# Mutating a nanobody against glycine cleavage system H protein

The target, bacterial glycine cleavage system H protein: MTPTDLRYSMTHEWARPEGDVVTMGITDFAVAQLGDIVFLELPMPGKMVTKDAPLGVIESVKAAVDLNSPITGEIVETNKAVTENFDLLTGEPYAGGWMVKIKVSEPAEIEQLMDAKAYDTFTQSQAH

The starting nanobody, numbered sequentially along the chain: EVQLVESGGGLVQAGGSLRLSCVASGIDISPGMFAWYRQPPGNERDWVATINPSLSASADSVKGRFTVSRDNAKNTLYLQMNSLEPEDTATYYCWDMKTDIWGQGTLVTVSS

Here is the predicted structure of the unmutated complex.
């Protein structure tokens, strides 16, 4: 079920805007495509990130892929728990599975992300 | 009113190449996110490729053969299709993912 209050990137990151801060993670679709997750590297607070550029790495038994930032800004919080317990990611990708919080530098970028309807259309045709 | 108009489809022999165009009006494509989809005869629409200002991605079935691109000055999206195979036969559509507007489609037929 695609949360209707989130925004989505073409590389399957979700974004929850709350004022000038965006919380992000990856969607349940991305989790399903990855399979068994074995490694997750996230940036420390203070790092500057750019929309659509890599901010971290996630690895599964199948592949290692970049995590791309959905927004330009500064990392202000990193979820250490999800790097230590991947059940948060696989069981609660939109809740306990959040990855970083970003203080937004370019607010207009939020409107460039997909809403839930567009993301559903985008992923339905990509079911593996 | 936003409109997308595909063109460039036709009959081509296997192994050949074709370039599809999608001309947008009513919007500026520069900041947008757009996709190419195709609908093989008697089948559902399948994702082909997606492009935004920073990135592009394509389906595994066309990776290395098809390239999505754009010309912001002409407000036009392109799909360069190389090494065409009969299974690439389909109606090809462009989709504005922000406005949820689809083009009318352009038919590509690849003969063996």
């Amino acid at each position: 079920m695609t949360p209707t209050d989130l925004r989505y990137s073409m590389t399957h990151e979700w974004a929850r805007p709350e004022g000038d801060v965006v919380t992000m993670g990856i969607t349940d679709f991305a989790v399903a495509q990855l399979g068994d997750i074995v490694f997750l590297e996230l940036p420390m607070p203070g790092k500057m990130v750019t929309k659509d550029a890599p901010l971290g790495v996630i690895e599964s038994v199948k592949a290692a892929v970049d995590l791309n930032s959905p927004i330009t800004g500064e990392i202000v919080e990193t979820n250490k728990a999800v790097t230590e317990n991947f059940d948060l990611l696989t069981g609660e990708p939109y809740a306990g599975g959040w990855m970083v919080k970003i203080k937004v530098s370019e607010p207009a970028e939020i409107e460039q992300l997909m809403d839930a309807k567009a993301y559903d259309t985008f992923t339905q045709s990509q079911a593996h | 009113e936003v409109q997308l108009v595909e063109s460039g489809g036709g009959l081509v022999q296997a192994g050949g190449s074709l370039r599809l165009s999608c001309v947008a009006s009513g919007i500026d494509i520069s900041p947008g996110m757009f996709a190419w989809y195709r609908q093989p005869p008697g089948n559902e629409r399948d994702w082909v490729a997606t492009i935004n200002p920073s990135l592009s991605a394509s389906a595994d079935s066309v990776k290395g053969r098809f390239t999505v691109s754009r010309d912001n000055a002409k407000n036009t999206l392109y799909l360069q299709m190389n090494s065409l195979e009969p299974e690439d036969t389909a109606t090809y559509y462009c989709w504005d993912m922000k406005t949820d507007i689809w083009g009318q489609g352009t038919l590509v037929t690849v003969s063996s």

All structures here, and all verdicts on whether a mutation helps, hurts or preserves binding, are computed rather than measured.

## Trial 1: Phenylalanine in place of Leu55

If the binder is given phenylalanine in place of Leu55, it is predicted to bind far worse. This CDR2 leucine rests against the target's Met10 and Asp52, whereas the mutant has no reliable docked structure. A rigid aromatic ring may be too bulky here.

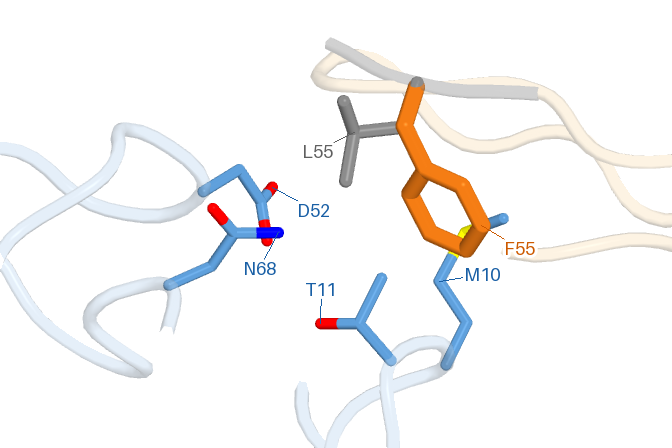
Phenylalanine in place of Leu55, overlaid on the earlier pose, with the old side chain gray, the new one orange and target Met10, Thr11, Asp52 and Asn68 blue. The close-ups each come from a single predicted structure, whose polar contacts are dashed; some don't hold up in repeat predictions, and the text doesn't count them.

## Trial 2: Threonine in place of Ser54, arginine in place of Asp100

It seems from the modelling that this variant binds much less strongly than the incumbent, still the starting design. Binder Ser54 touches target Asp52, and Asp100 in CDR3 forms a salt bridge with target Lys117. The mutant cannot be placed confidently. Facing lysine with another positive charge is the obvious suspect, but threonine could contribute too.

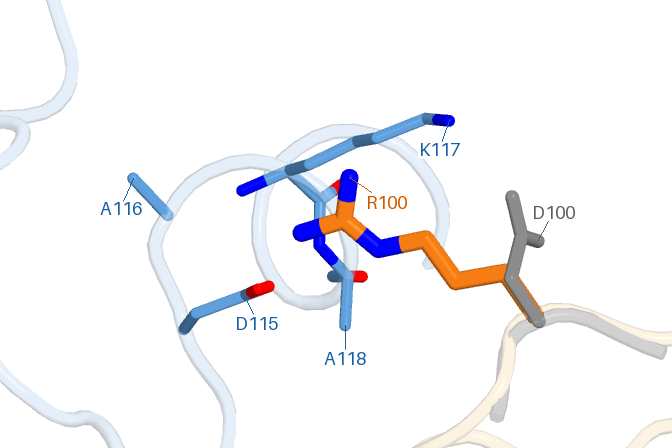
Arginine in place of Asp100, overlaid on the earlier pose near target Lys117.

## Trial 3: Arginine in place of Lys98

Honestly, this mutant looks like a wash in the predictions, so the incumbent stays. The CDR3 lysine only grazes target Glu111, while arginine lies against target Gln112. Exchanging one long, positive side chain for another apparently shifts the contact without adding much.

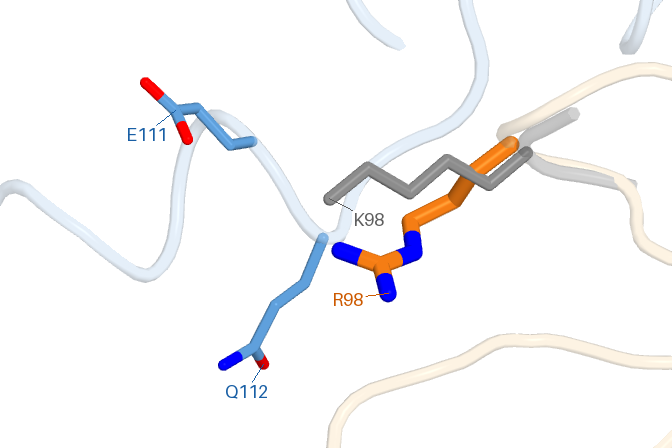
Arginine in place of Lys98, with target Glu111 and Gln112.

## Trial 4: Isoleucine in place of Leu55

Predicted binding after this mutation: reduced. Isoleucine meets target Met10 and Asp52 just as leucine does, so the contacts don't explain the loss. Its branch sits closer to the backbone, which may suit the loop less well.

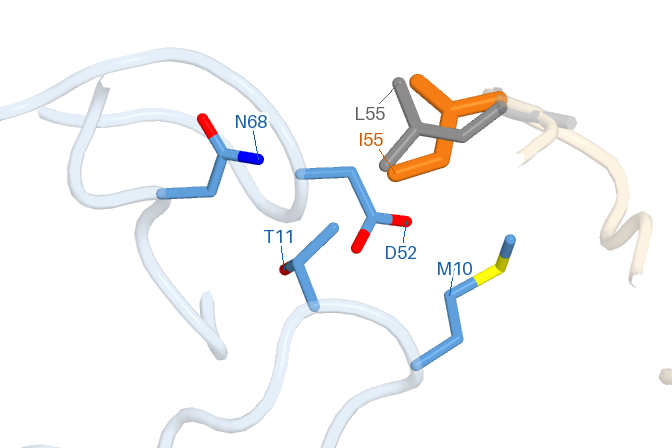
Isoleucine in place of Leu55, with target Met10 and Asp52.

## Trial 5: Isoleucine in place of Met97

If I had to sum up this prediction in a word, it'd be "better", and Ile97 joins the incumbent. The CDR3 methionine touches target Met114 and Phe122, while isoleucine keeps only Met114, so no added contact accounts for the gain. Perhaps a less flexible hydrophobic side chain gives up less freedom on binding.

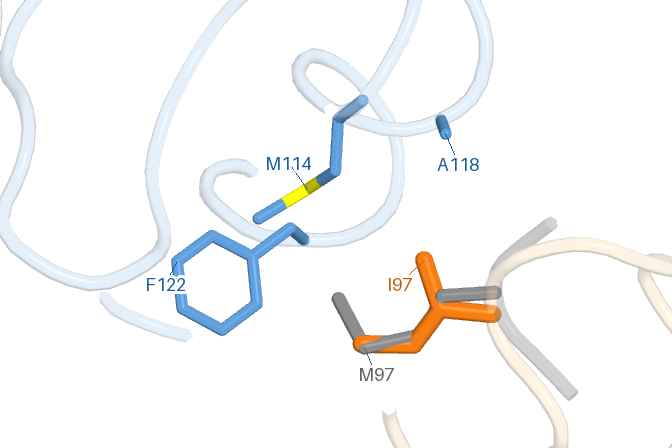
Isoleucine in place of Met97, with target Met114, Ala118 and Phe122.

## Trial 6: Glycine in place of Pro53, leucine in place of Lys98

Given these two mutations, the binder is expected to bind far worse. Pro53 in CDR2 has no consistent target contact. In the incumbent, Lys98 hydrogen-bonds to the backbone of target Glu111 and Leu113, but also sits near the like-charged Arg7. No dependable complex emerges for the mutant. Either a floppier CDR2 or the removal of those bonds could be responsible.

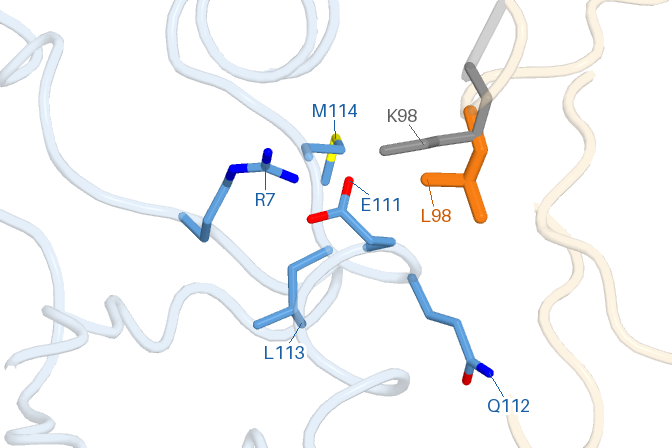
Leucine in place of Lys98, with target Arg7, Glu111 and Leu113.

## Trial 7: Phenylalanine in place of Leu55

It seems that this variant, now built on Ile97, binds much less strongly than the incumbent in the model. Leucine's fit against target Met10 and Asp52 again gives way to an uncertain pose. The CDR3 change evidently does nothing to accommodate a ring in CDR2.

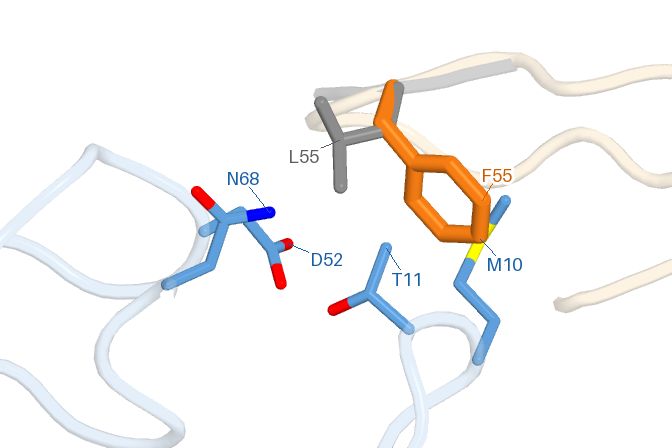
Phenylalanine in place of Leu55, overlaid on the earlier pose near target Met10 and Asp52.

## Trial 8: Leucine in place of Met33, histidine in place of Ala57

Honestly, this pair looks like a big step backward in the predictions. Met33 in CDR1 leans on target Met114, and Ala57 in CDR2 just brushes target Met10. The mutant finds no convincing placement. Branched leucine might fit less well than pliable methionine, or histidine might crowd the interface; the two effects can't be separated.

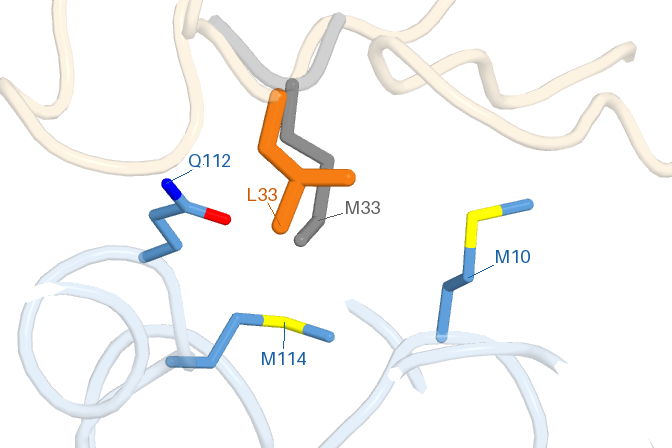
Leucine in place of Met33, with target Met10, Gln112 and Met114.

## Trial 9: Alanine in place of Ser54, leucine in place of Lys98

Predicted binding after these mutations: improved, and both are carried forward. Binder Ala54 gives up serine's hydrogen bond to target Asp52 but stays in contact with it. Leu98 loses lysine's backbone hydrogen bonds and settles against target Gln112 and Met114.

Adding hydrophobic contact while removing a positive charge near target Arg7 is a plausible benefit, although neither mutation is tested alone. Since Leu98 is tolerated here, Gly53 becomes the likelier culprit in trial 6.

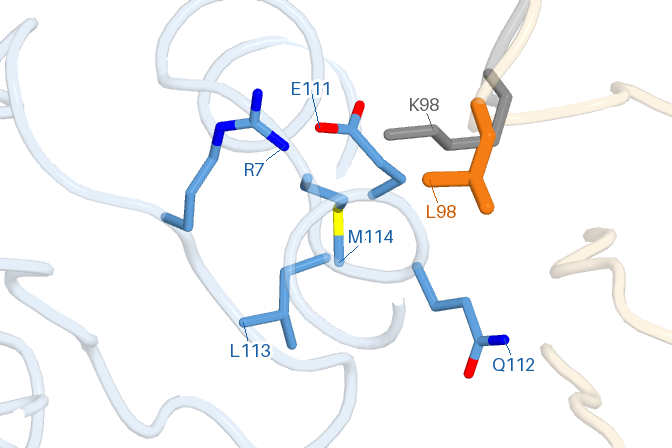
Leucine in place of Lys98, with target Arg7, Gln112 and Met114.

## Trial 10: Valine in place of Ala54, glutamate in place of Ile97

My short summary of the prediction for this pair would be "much worse". In the incumbent, Ala54 touches target Asp52 and Ile97 touches target Met114; the mutant's position is unresolved. Burying a charge against methionine would be costly, and valine may also be too large at position 54.

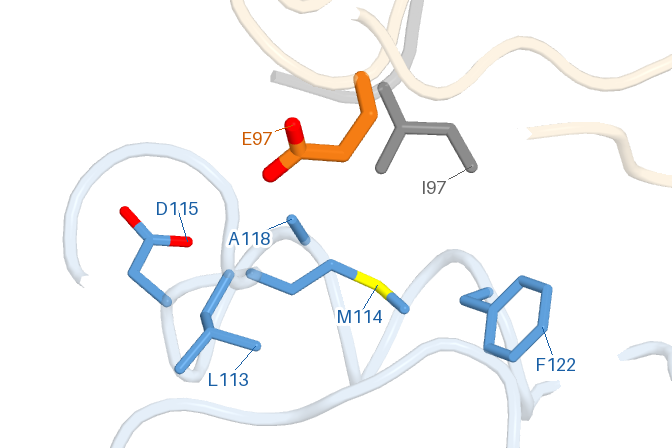
Glutamate in place of Ile97, overlaid on the earlier pose near target Met114 and Phe122.

## Trial 11: Valine in place of Leu55

With this mutation, the binder is predicted to bind far worse. Valine still reaches target Met10 but loses Asp52, and over in CDR3 the salt bridge from Asp100 to target Lys117 disappears. That distant loss suggests leucine helps seat the whole nanobody.

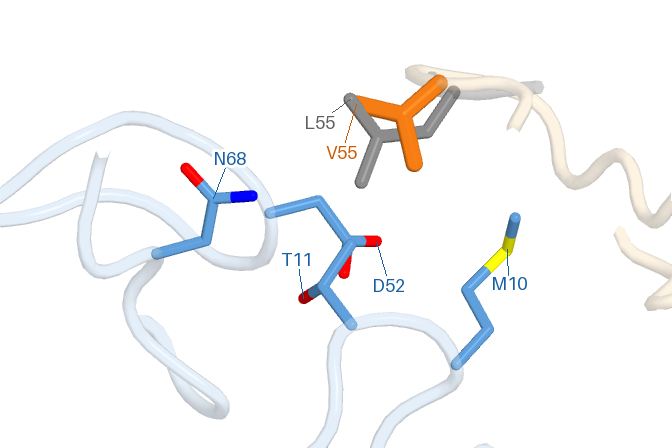
Valine in place of Leu55, with target Met10 and Asp52.

## Trial 12: Aspartate in place of Ser56

It seems that this variant's computed binding is much weaker than the incumbent's. Ser56 in CDR2 hardly meets target Met10, yet the mutant has no trustworthy pose. So marginal a contact explains little, though a charge beside this hydrophobic patch, or an altered loop shape, could be the cause.

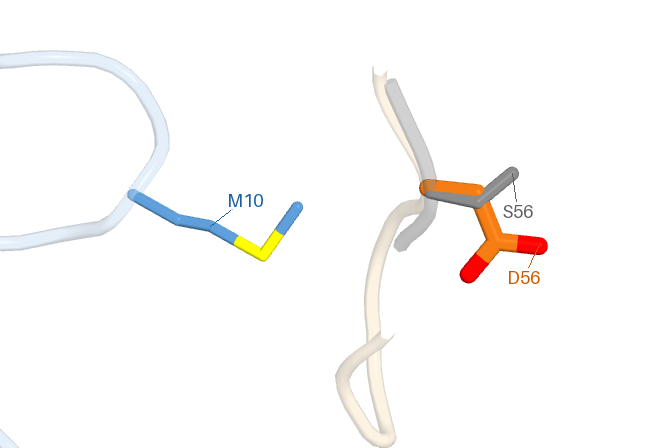
Aspartate in place of Ser56, overlaid on the earlier pose near target Met10.

## Trial 13: Glycine in place of Ala54, phenylalanine in place of Leu55

Honestly, the model makes this mutant look like a major setback. Both original residues touch target Asp52, with Leu55 also meeting Met10, and no clear docking survives their replacement. Phenylalanine alone is already damaging in trials 1 and 7, and a smaller, more flexible neighbor does not rescue it.

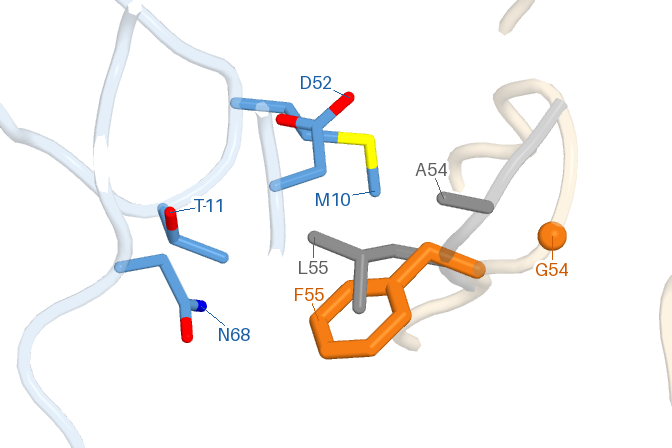
Glycine in place of Ala54 and phenylalanine in place of Leu55, overlaid on the earlier pose near target Met10 and Asp52.

## Trial 14: Isoleucine in place of Met33, glycine in place of Asn52

Predicted binding after these mutations: sharply reduced. In the incumbent, Met33 contacts target Met114, while the binder's Asn52 touches target Met10 and hydrogen-bonds to target Asp52. The mutant docks differently, with Ile33 against target Ala95 and Gly96, and Gly52 skimming target Glu92. Glycine has no side chain to make asparagine's bond, which may release the original pose, though isoleucine could share the blame.

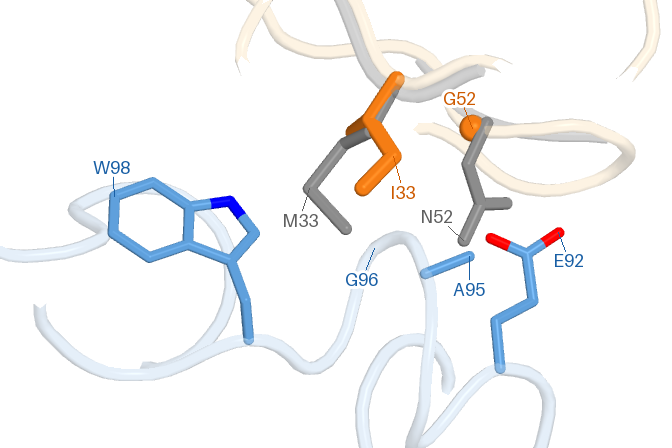
Isoleucine in place of Met33 and glycine in place of Asn52, with the old binder overlaid on the new pose near target Glu92, Ala95 and Gly96.

## Trial 15: Tyrosine in place of Pro31, asparagine in place of Leu98

Summed up briefly, the prediction here is "far worse". At binder position 31, tyrosine only grazes target Gln112, as proline does. Asn98 trades leucine's close fit against target Gln112 and Met114 for glancing contacts from Glu111 through Met114. That fits a preference for hydrophobic packing, but losing proline's rigidity may matter too.

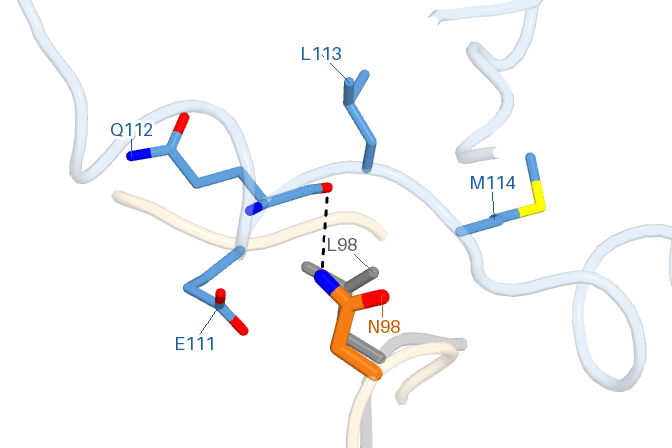
Asparagine in place of Leu98, with target Glu111, Gln112, Leu113 and Met114.

## Trial 16: Proline in place of Ala54

If the binder is given this proline, it is expected to bind much worse. Alanine sits against target Asp52, whereas the mutant yields no credible complex. Proline restricts the backbone and removes its amide hydrogen, so it may distort CDR2 right beside Leu55.

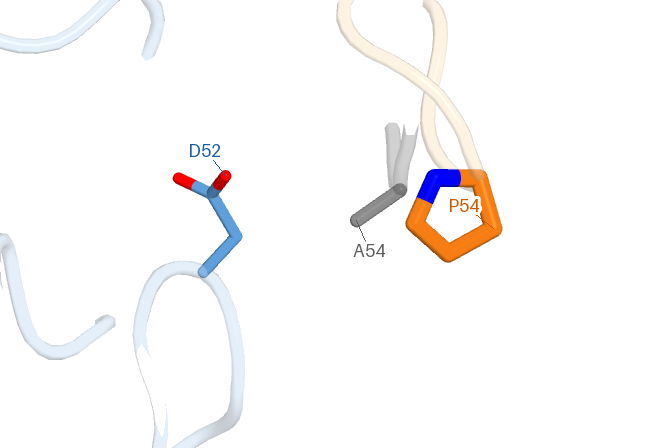
Proline in place of Ala54, overlaid on the earlier pose near target Asp52.

## Trial 17: Valine in place of Leu55, lysine in place of Leu98

It seems from the prediction that this variant binds far less strongly than the incumbent. It replaces the leucine on target Met10 and Asp52 along with the one on Gln112 and Met114, leaving the pose uncertain. Valine alone is very costly in trial 11, so the restored lysine's share is unknown.

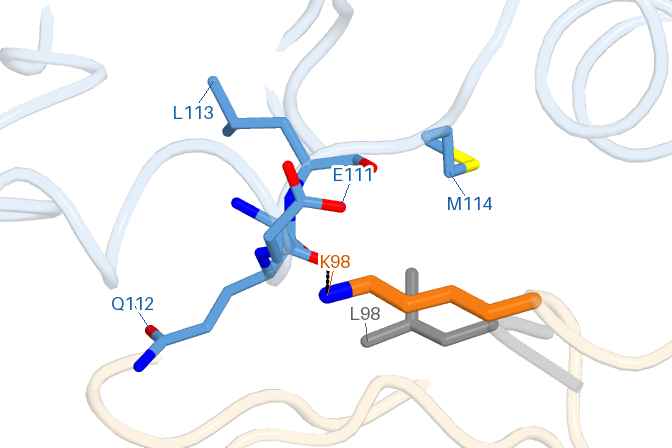
Lysine in place of Leu98, with target Glu111, Gln112, Leu113 and Met114.

## The best design and what the target wants

The best design is the one from trial 9, carrying Ala54, Ile97 and Leu98: EVQLVESGGGLVQAGGSLRLSCVASGIDISPGMFAWYRQPPGNERDWVATINPALSASADSVKGRFTVSRDNAKNTLYLQMNSLEPEDTATYYCWDILTDIWGQGTLVTVSS

Its modelled interface is confident, and it is predicted to bind far better than the starting nanobody.

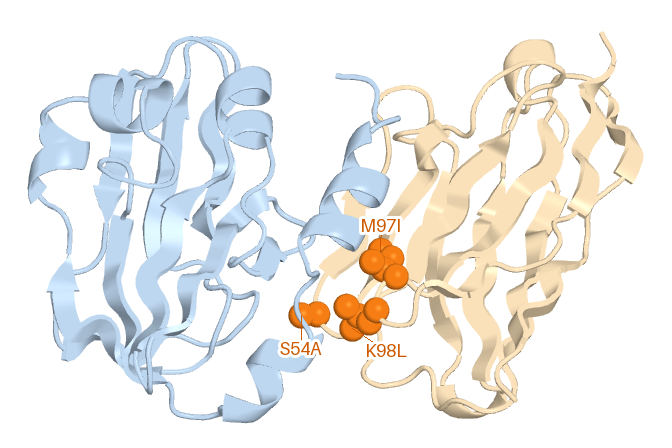
The final complex, with the target pale blue, the binder pale orange and the side chains that differ from the start as orange spheres.

Around the target's Met10 and Asp52 loops, the predictions favor a closely fitted CDR2. Leucine at binder position 55 beats phenylalanine, isoleucine and valine. Position 54 accommodates small alanine or serine, Asn52 supplies a hydrogen bond to target Asp52, and Thr50 contacts target Met10 and Phe122.

Around target Met114, they favor hydrophobic side chains: Met33, Ile97 and Leu98, the last also meeting Gln112. Along the neighboring helix, binder Trp95 lies against Thr121 and Phe122, and acidic Asp100 pairs with Lys117. The framework contributes too, with Trp47 on target Phe122 and Gln126, Tyr37 bonding to the backbone of Phe122, and the Arg45 backbone bonding to Ser125. The tryptophans and framework contacts go untested by mutation.

The clearest things to avoid, according to the predictions, are reshaping Leu55, proline at 54 and aspartate at 56. Paired mutations also argue, less firmly, against glycine at 52 or 53, replacing Met33, a negative charge at 97, asparagine at 98 and a positive charge at 100.